# Fitting a minibinder to ribonuclease P protein

A protein surface that mixes exposed aromatic and aliphatic side chains with lysines and arginines sets a binder two tasks at once. It must cover the nonpolar groups closely, and it must leave the charged groups either in water or beside a suitable partner. The site considered here, on the ribonuclease P protein component from Coxiellaceae, is such a surface.

Target sequence: MSSGFSKNYRIRTTTEFQNVYSGHQFFSGHYYLFYYQNNNFGYPRLGVVAGKKSLKKATTRSCVRRIVKENFRILKYCLPPLDIVFIAKAQSKKASKKVLHACVSQLFRRLITCKIRKTYAEI

The starting design is a helical minibinder of 74 residues: MAERYRALSREIRRLAEDGSPAARRRLIAMLAAVSPAIWNNEDEDPEYGEMLESLTIANLEALLGPNYEGGYQQ

Predicted structure:
């Protein structure tokens, strides 16, 4: 299920994460911080930062990561070539899976509609 | 071990209180340094866990959050 996520779609290195954060393109939601940055790969990539101190239970962290990865996998063919990082807030442990799916889906869909049209309009 | 964690927490707190563009860049670099290990579910290293905790307890939304500071890329 979520394990079919290939290495090509993963943001991997410190430098790659730093490039995303330093671009200062972000949204803040109740459950997640959400950073993104254009990349040169031609396809979107994902990073999920769900830390042990904020989300103490391993099952909670796995659930949060799975929800983000599943939504990414569904939408990746529509997503622009962005490096995208979700940072889970502690509040996410209290939300139902259905609420988290809706929140994550909405955040990805904002990228699909807003940034692609702006980028192409300016070129 | 404990001394390194206390020094790390003091530095993160100092940078957060500073709030300057340079301090913010440094906090971003620190967050980026721990992000791969946490993404890979390898954050059992106490230093990485403590660094993220220090960044998230007091400062994450101020550091990375909704401040709409020139959020355009072009």
């Amino acid at each position: 299920m979520s394990s079919g996520f290939s290495k090509n779609y993963r943001i991997r290195t410190t430098t790659e994460f730093q490039n995303v954060y330093s671009g200062h393109q972000f949204f803040s939601g109740h459950y997640y911080l959400f950073y993104y940055q254009n990349n040169n790969f031609g396809y979107p990539r994902l990073g999920v930062v769900a830390g042990k101190k904020s989300l103490k239970k391993a099952t909670t962290r796995s659930c949060v990561r799975r929800i983000v990865k599943e939504n990414f996998r569904i939408l990746k063919y529509c997503l622009p070539p962005l490096d995208i990082v979700f940072i889970a807030k502690a509040q996410s442990k209290k939300a139902s899976k259905k609420v988290l799916h809706a929140c994550v889906s909405q955040l990805f869909r904002r990228l699909i509609t807003c940034k692609i049209r702006k980028t192409y309009a300016e070129i | 071990m404990a001394e390194r964690y206390r020094a790390l927490s003091r530095e993160i707190r100092r940078l957060a209180e500073d709030g300057s563009p340079a301090a913010r860049r440094r906090l971003i670099a620190m967050l980026a340094a721990v992000s791969p290990a946490i993404w890979n579910n390898e954050d059992e290293d106490p230093e990485y866990g403590e660094m993220l905790e220090s960044l998230t307890i007091a400062n994450l939304e101020a550091l990375l959050g909704p401040n709409y500071e020139g959020g355009y890329q072009q």

The structures and outcomes described here are computational predictions from a structural model, likely but not verified by experiment.

At the start, the binder's second helix lies against target F17 and Y21, while its third helix meets strand residues including target L33, Y35 and V49. Each mutant is made from the best design so far and compared with it. Mutations always refer to the binder.

1. The mutant with A32Q and W39Y ranks far worse than the starting design. Binder A32 sits against target F17, Q18 and Y21. Farther along the second helix, W39 contacts target R10, F17, G47, V48, R65 and K69 and hydrogen-bonds to the backbone of target I11 and L46. The mutant cannot be placed reliably on the target. Glutamine may crowd the first site, and tyrosine may fill the second poorly.

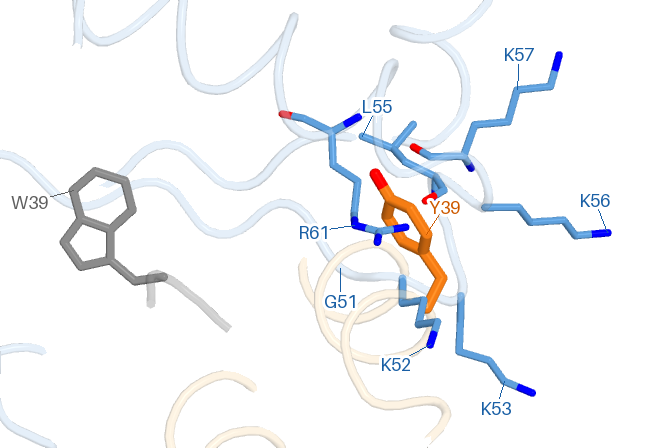
W39Y is overlaid on the earlier pose near target G51, K52, K53 and R61, with the old side chain gray, the new one orange and target residues blue. Here and below, any dashes link polar atoms that lie close in one sampled model; the discussion ignores those that don't recur across predictions.

2. With A29V and L64E, predicted affinity is much lower. Binder A29 only grazes target Q18, whereas L64, in the third helix, rests on target Y35. No dependable binding mode emerges. Placing a carboxylate against an aromatic ring is a plausible cause, although the valine may contribute.

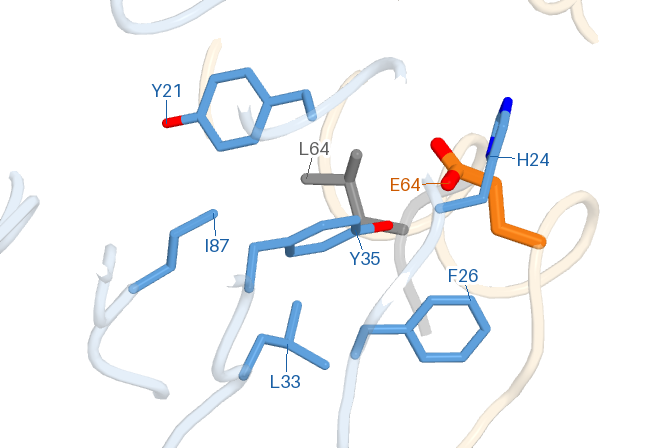
L64E is overlaid on the earlier pose near target Y21, F26, L33 and Y35.

3. Combining A32P with S35M is expected to reduce affinity greatly. Both original residues face target F17 and Y21 from the second helix, and the serine hydrogen-bonds to that tyrosine. The model finds no convincing placement for the mutant. Proline may distort the helix, while methionine adds bulk and removes the hydroxyl.

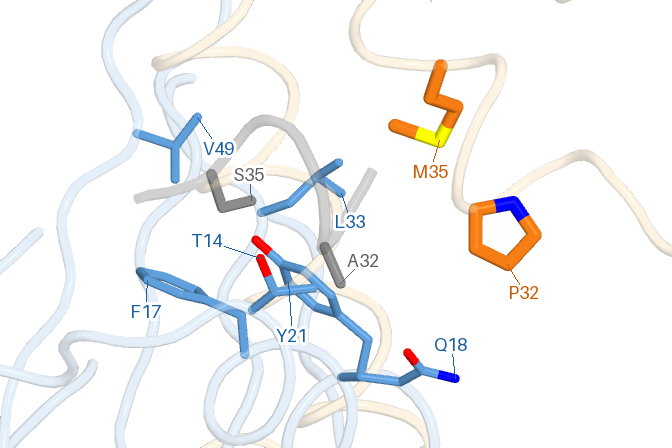
S35M and A32P are overlaid on the earlier pose beside target F17, Q18, Y21 and V49.

4. S35Y with P66N ranks far worse. Binder S35 lies close against target F17 and Y21, and the loop residue P66 touches target S28. The mutant's position is uncertain. Tyrosine retains a hydroxyl, but carries it on a large ring that probably cannot fit where serine does.

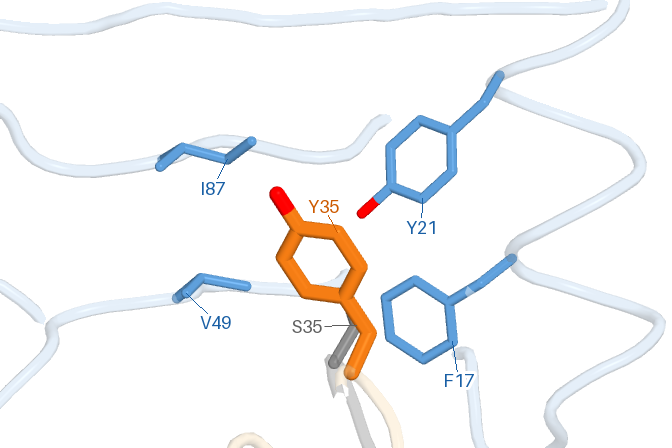
S35Y is shown with target F17, Y21, V49 and I87.

5. L52I and E53L, neighbors in the third helix, give a much lower predicted affinity. Binder L52 originally contacts target V49, and binder E53 contacts target K53. No reliable complex is obtained. A β-branched isoleucine may disturb the packing, and leucine removes a negative charge beside a basic loop.

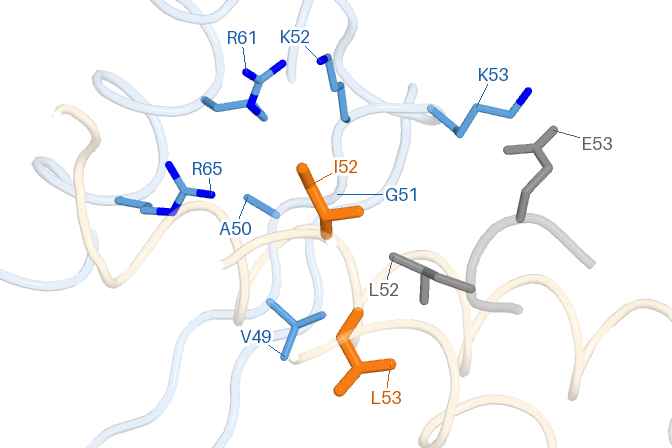
L52I and E53L are overlaid on the earlier pose near target V49, A50, G51 and K53.

6. The mutant carrying E69Q and Q73S ranks better. Both positions lie in the binder's C-terminal loop. E69 has no lasting contact with the target, Q73 only brushes target Q25, and neither replacement makes a persistent contact. Elsewhere, binder I28 gains contact with target H24, and the backbone of binder E44 hydrogen-bonds to target K52. Contacts at the mutated positions do not explain the gain. Both mutations are carried forward.

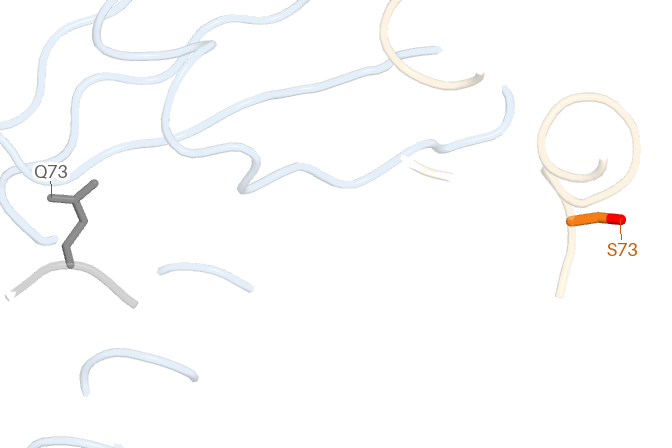
Q73S is shown with the old binder overlaid on the new pose and no target residue near enough to draw.

7. S35V and P36D together are expected to reduce affinity sharply. Binder S35 hydrogen-bonds to target Y21, and P36, next along the helix, lies against target T13, T14 and F17. The mutant has no well-defined placement. Valine cannot make the serine's hydrogen bond, and aspartate probably pays a desolvation cost beside the phenylalanine.

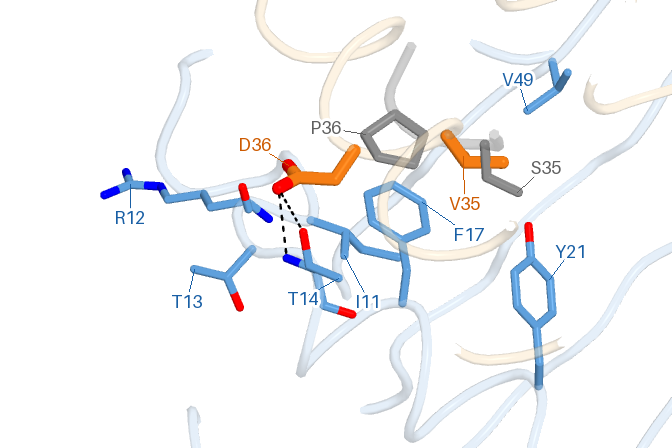
P36D and S35V are shown with target T13, T14, F17 and Y21.

8. For A33M with P36I, predicted affinity is far lower. Methionine turns a marginal contact with target T14 into a fuller one, and isoleucine adds target R12 to the proline's partners. However, the binder shifts. It gains contacts with target Y35 and F27, but loses the hydrogen bonds from binder N40 to the backbone of target R12 and from the backbone of binder E44 to target K52. The larger side chains may be displacing the helix, so added contact need not mean a better fit.

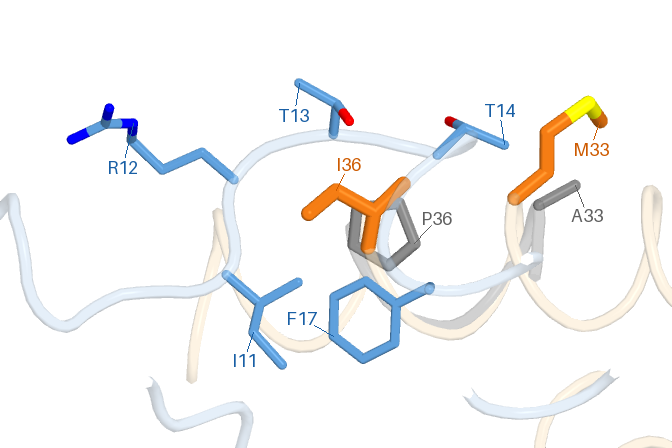
P36I and A33M are shown with target R12, T13, T14 and F17.

9. P36A with E44M is expected to enhance affinity. Alanine keeps only target F17 among the proline's partners, and loop position 44 gives up its backbone hydrogen bond to target K52. As the binder shifts, its I28 loses target S22 and H24, and its L31 loses target Y21. In exchange, binder S35 reaches target V49, and the backbones of binder I38 and W39 hydrogen-bond to target R65. A small, helix-favoring alanine may let this segment settle more closely, though its effect cannot be separated from that of methionine. Both mutations join E69Q and Q73S in the best design so far.

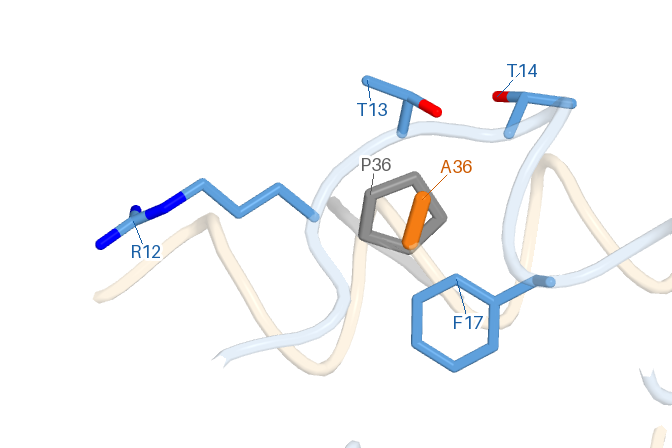
P36A is shown with target R12, T13, T14 and F17.

10. The loop mutations E42A and Y72I produce a design that ranks far worse. In the best design so far, binder E42 forms a salt bridge with target K52, and binder Y72 lies against target F26 and F27. Neither replacement stays in contact with the target. Losing the charge pair, the aromatic packing or both could account for the result.

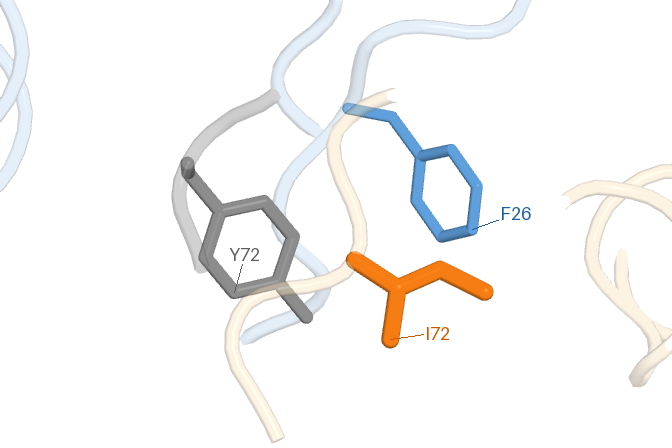
Y72I is shown near target F26, with the old binder overlaid on the new pose.

11. With E53V and Y68Q, predicted affinity is much lower. Binder E53 contacts target A50 and hydrogen-bonds to the backbone of target G51, whereas valine merely grazes target I87. Glutamine loses the contact that binder Y68 makes with target F26 from the terminal loop, and the binder moves. The pair appears to remove both a polar anchor and some aromatic cover.

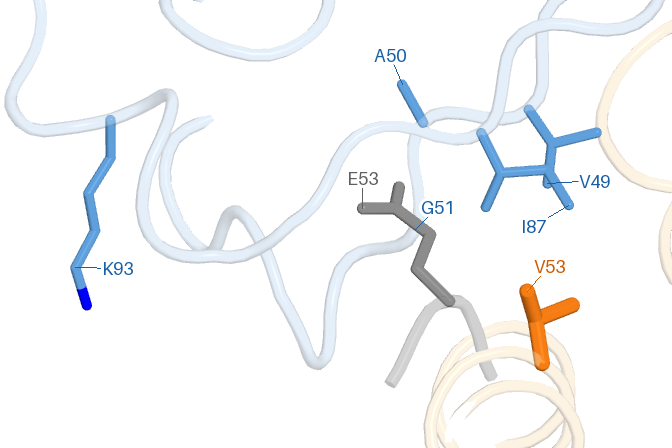
E53V is shown with target V49, A50, G51 and I87.

12. E50R plus E53D ranks far worse. Binder E50, in the third helix, forms a salt bridge with target K93, while arginine only skims target K52 and K53. In the shifted complex, aspartate trades the glutamate's hydrogen bond to target G51 for bonds to target K53 and S54. These new bonds apparently do not offset the charge reversal and the change in seating.

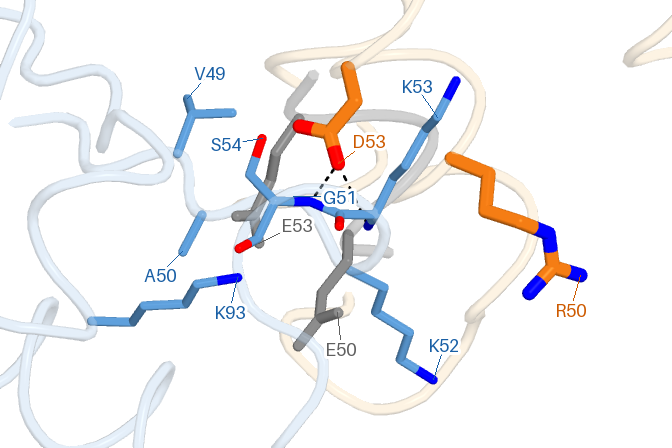
E53D and E50R are shown with target G51, K52, K53, S54 and K93.

13. Introducing R24F and E42K is expected to reduce affinity substantially. Phenylalanine reaches target H24 from the second helix, where arginine had no regular partner. Lysine, however, loses the salt bridge to target K52, and the binder shifts. As with E42A, the result is consistent with a need for negative charge beside this lysine-rich target loop.

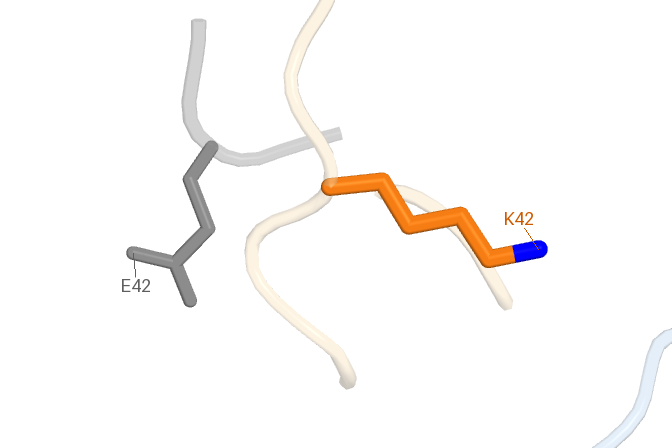
E42K is shown with the old binder overlaid on the new pose and no target residue within drawing distance.

14. The mutant with P46E and G71R ranks worse. Binder P46, in the third helix, lightly touches target K52, K53 and S54, and glutamate there forms a salt bridge with target K52. Arginine loses the faint contact of binder G71 with target H24 and Q25. Meanwhile, the backbone hydrogen bonds from binder I38 and W39 to target R65 disappear, which may outweigh the new charge pair.

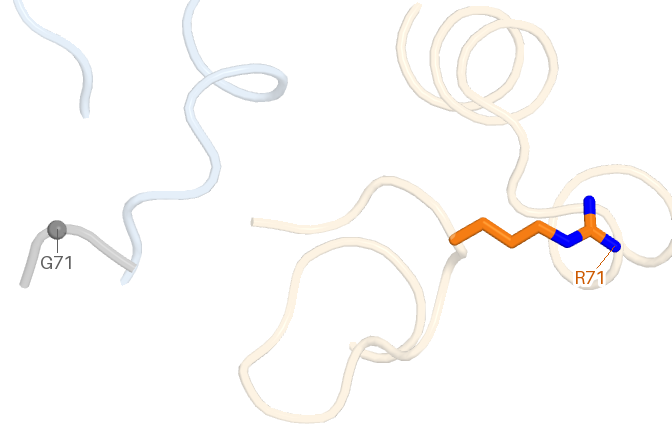
G71R is shown with the old binder overlaid on the new pose, too far from any target residue for one to be drawn.

15. S35A and I57L give a far lower predicted affinity. Alanine still meets target F17 and Y21, but loses target V49 and the hydrogen bond to the tyrosine. In the third helix, binder I57 spans target L33, I87 and K89, of which leucine keeps only L33. Even conservative changes can remove specific interactions. Small size alone may be insufficient at position 35, although the change in branching at position 57 could also be responsible.

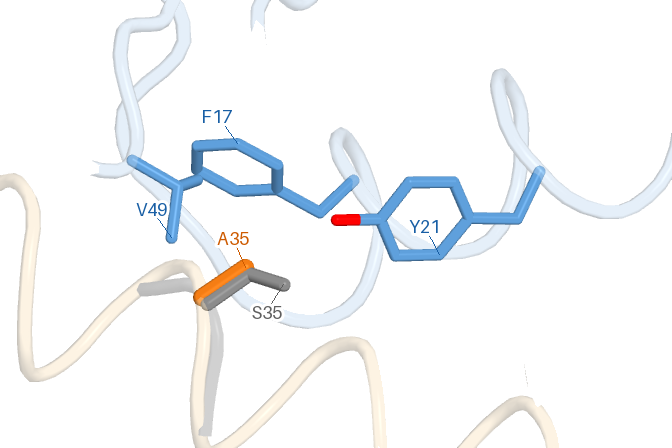
S35A is shown with target F17, Y21 and V49.

16. E50R paired with L60F is expected to reduce affinity greatly. Arginine again forfeits the salt bridge to target K93. Binder L60 fits among target Y21, Y35 and I87, and phenylalanine exchanges Y35 for target L33. Both mutants containing E50R fare very poorly, which points to the charge reversal without clearing the larger ring.

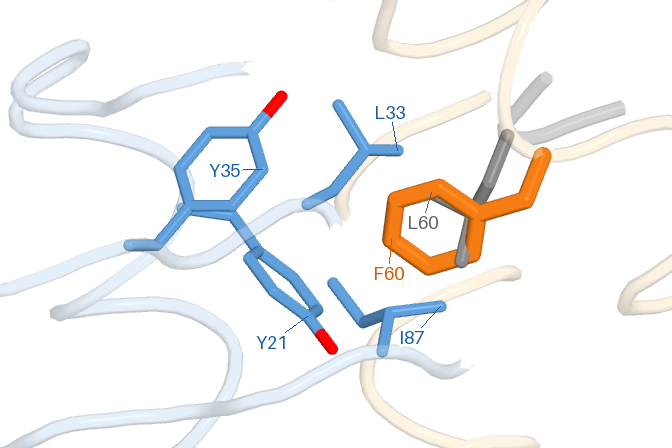
L60F is shown with target Y21, L33, Y35 and I87, with the old binder overlaid on the new pose.

17. With L60I and G70Q, predicted affinity is lower. The binder shifts, and isoleucine meets target F26 and L33 in place of Y21, Y35 and I87. Glutamine loses the slight contact of binder G70 with target F26. Since phenylalanine and isoleucine are both hydrophobic, shape probably matters at position 60. Binder S35 also loses target V49, and binder I38 its bond to target R65, but these losses recur throughout mutants 10 to 17 and say little about any single mutation.

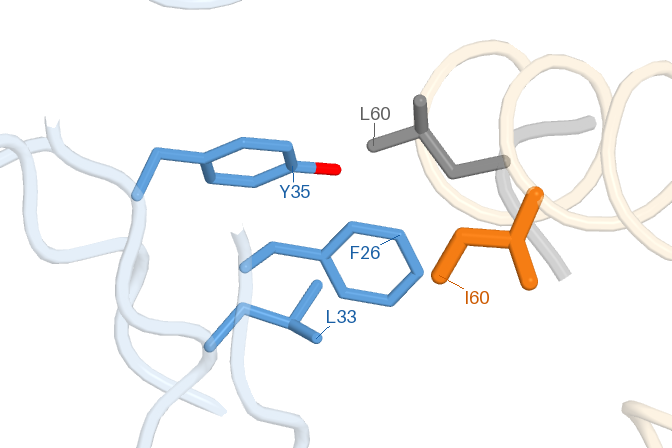
L60I is shown with target F26, L33 and Y35, with the old binder overlaid on the new pose.

18. A32E with I38R ranks far worse. Binder A32 is surrounded by target T14, F17, Q18 and Y21. Binder I38 rests on target V49 and A50, with its backbone bonded to target R65. No trustworthy complex results. Both mutations put longer, charged side chains at packed positions, and the arginine may also be repelled by nearby basic residues.

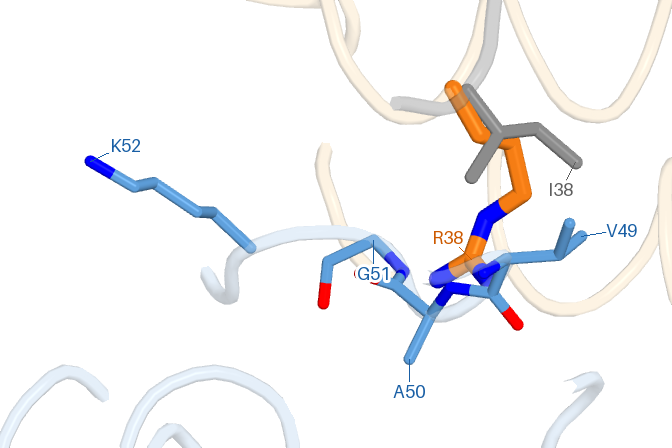
I38R is overlaid on the earlier pose near target V49, A50, G51 and K52.

19. For S35L with W39Y, predicted affinity is much lower. Binder S35 supplies the hydrogen bond to target Y21, while binder W39 lies among target R10, F17, G47, V48, R65 and K69 and bonds to the backbone of target I11. As with the earlier mutant containing W39Y, the model cannot settle on a placement. Leucine lacks the serine's hydroxyl, and tyrosine probably cannot reproduce the breadth and bonding geometry of the indole.

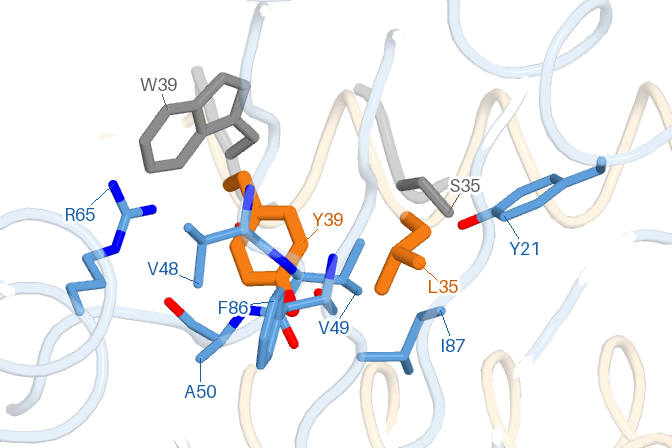
W39Y and S35L are overlaid on the earlier pose near target Y21, V48, V49 and R65.

The best design overall is mutant 9, which carries P36A, E44M, E69Q and Q73S. It ranks far better than the starting design, and its interface is predicted with confidence.

Final sequence: MAERYRALSREIRRLAEDGSPAARRRLIAMLAAVSAAIWNNEDMDPEYGEMLESLTIANLEALLGPNYQGGYSQ

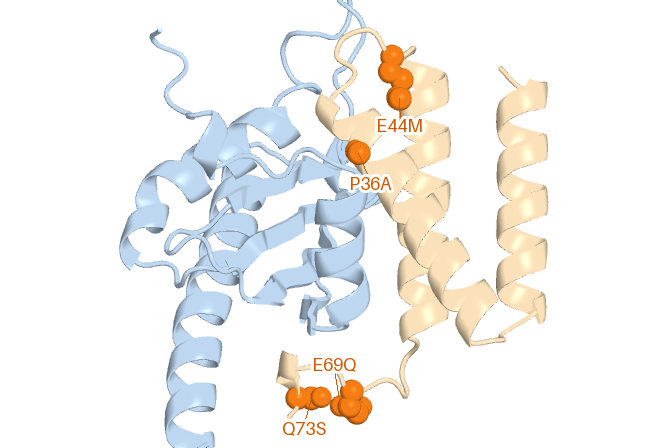
The final complex is shown with the target pale blue, the binder pale orange and the side chains that differ from the start as orange spheres.

Because the mutations come in pairs, the preferences of individual positions remain inferences. The predictions favor a second helix that fits closely against target F17, Y21 and V49. On the binder, this means alanine at positions 32 and 36, a small hydrogen-bonding serine at 35, a nonpolar isoleucine at 38 and tryptophan at 39, with the backbone close enough to bond to target R65. Binder I57, L60 and L64 provide suitably shaped aliphatic cover for the target's strands, and binder Y68 and Y72 add aromatic contact around target F26 and F27.

Around this nonpolar center, the predictions favor binder glutamates: E42 for target K52, E50 for target K93 and E53 for the backbone of target G51. Binder E61 also pairs with target K89, although no mutant tests it. The predictions disfavor added bulk or charge on the packed face of the second helix, removal or reversal of the interface's acidic charges, and new contacts that come at the cost of the existing fit.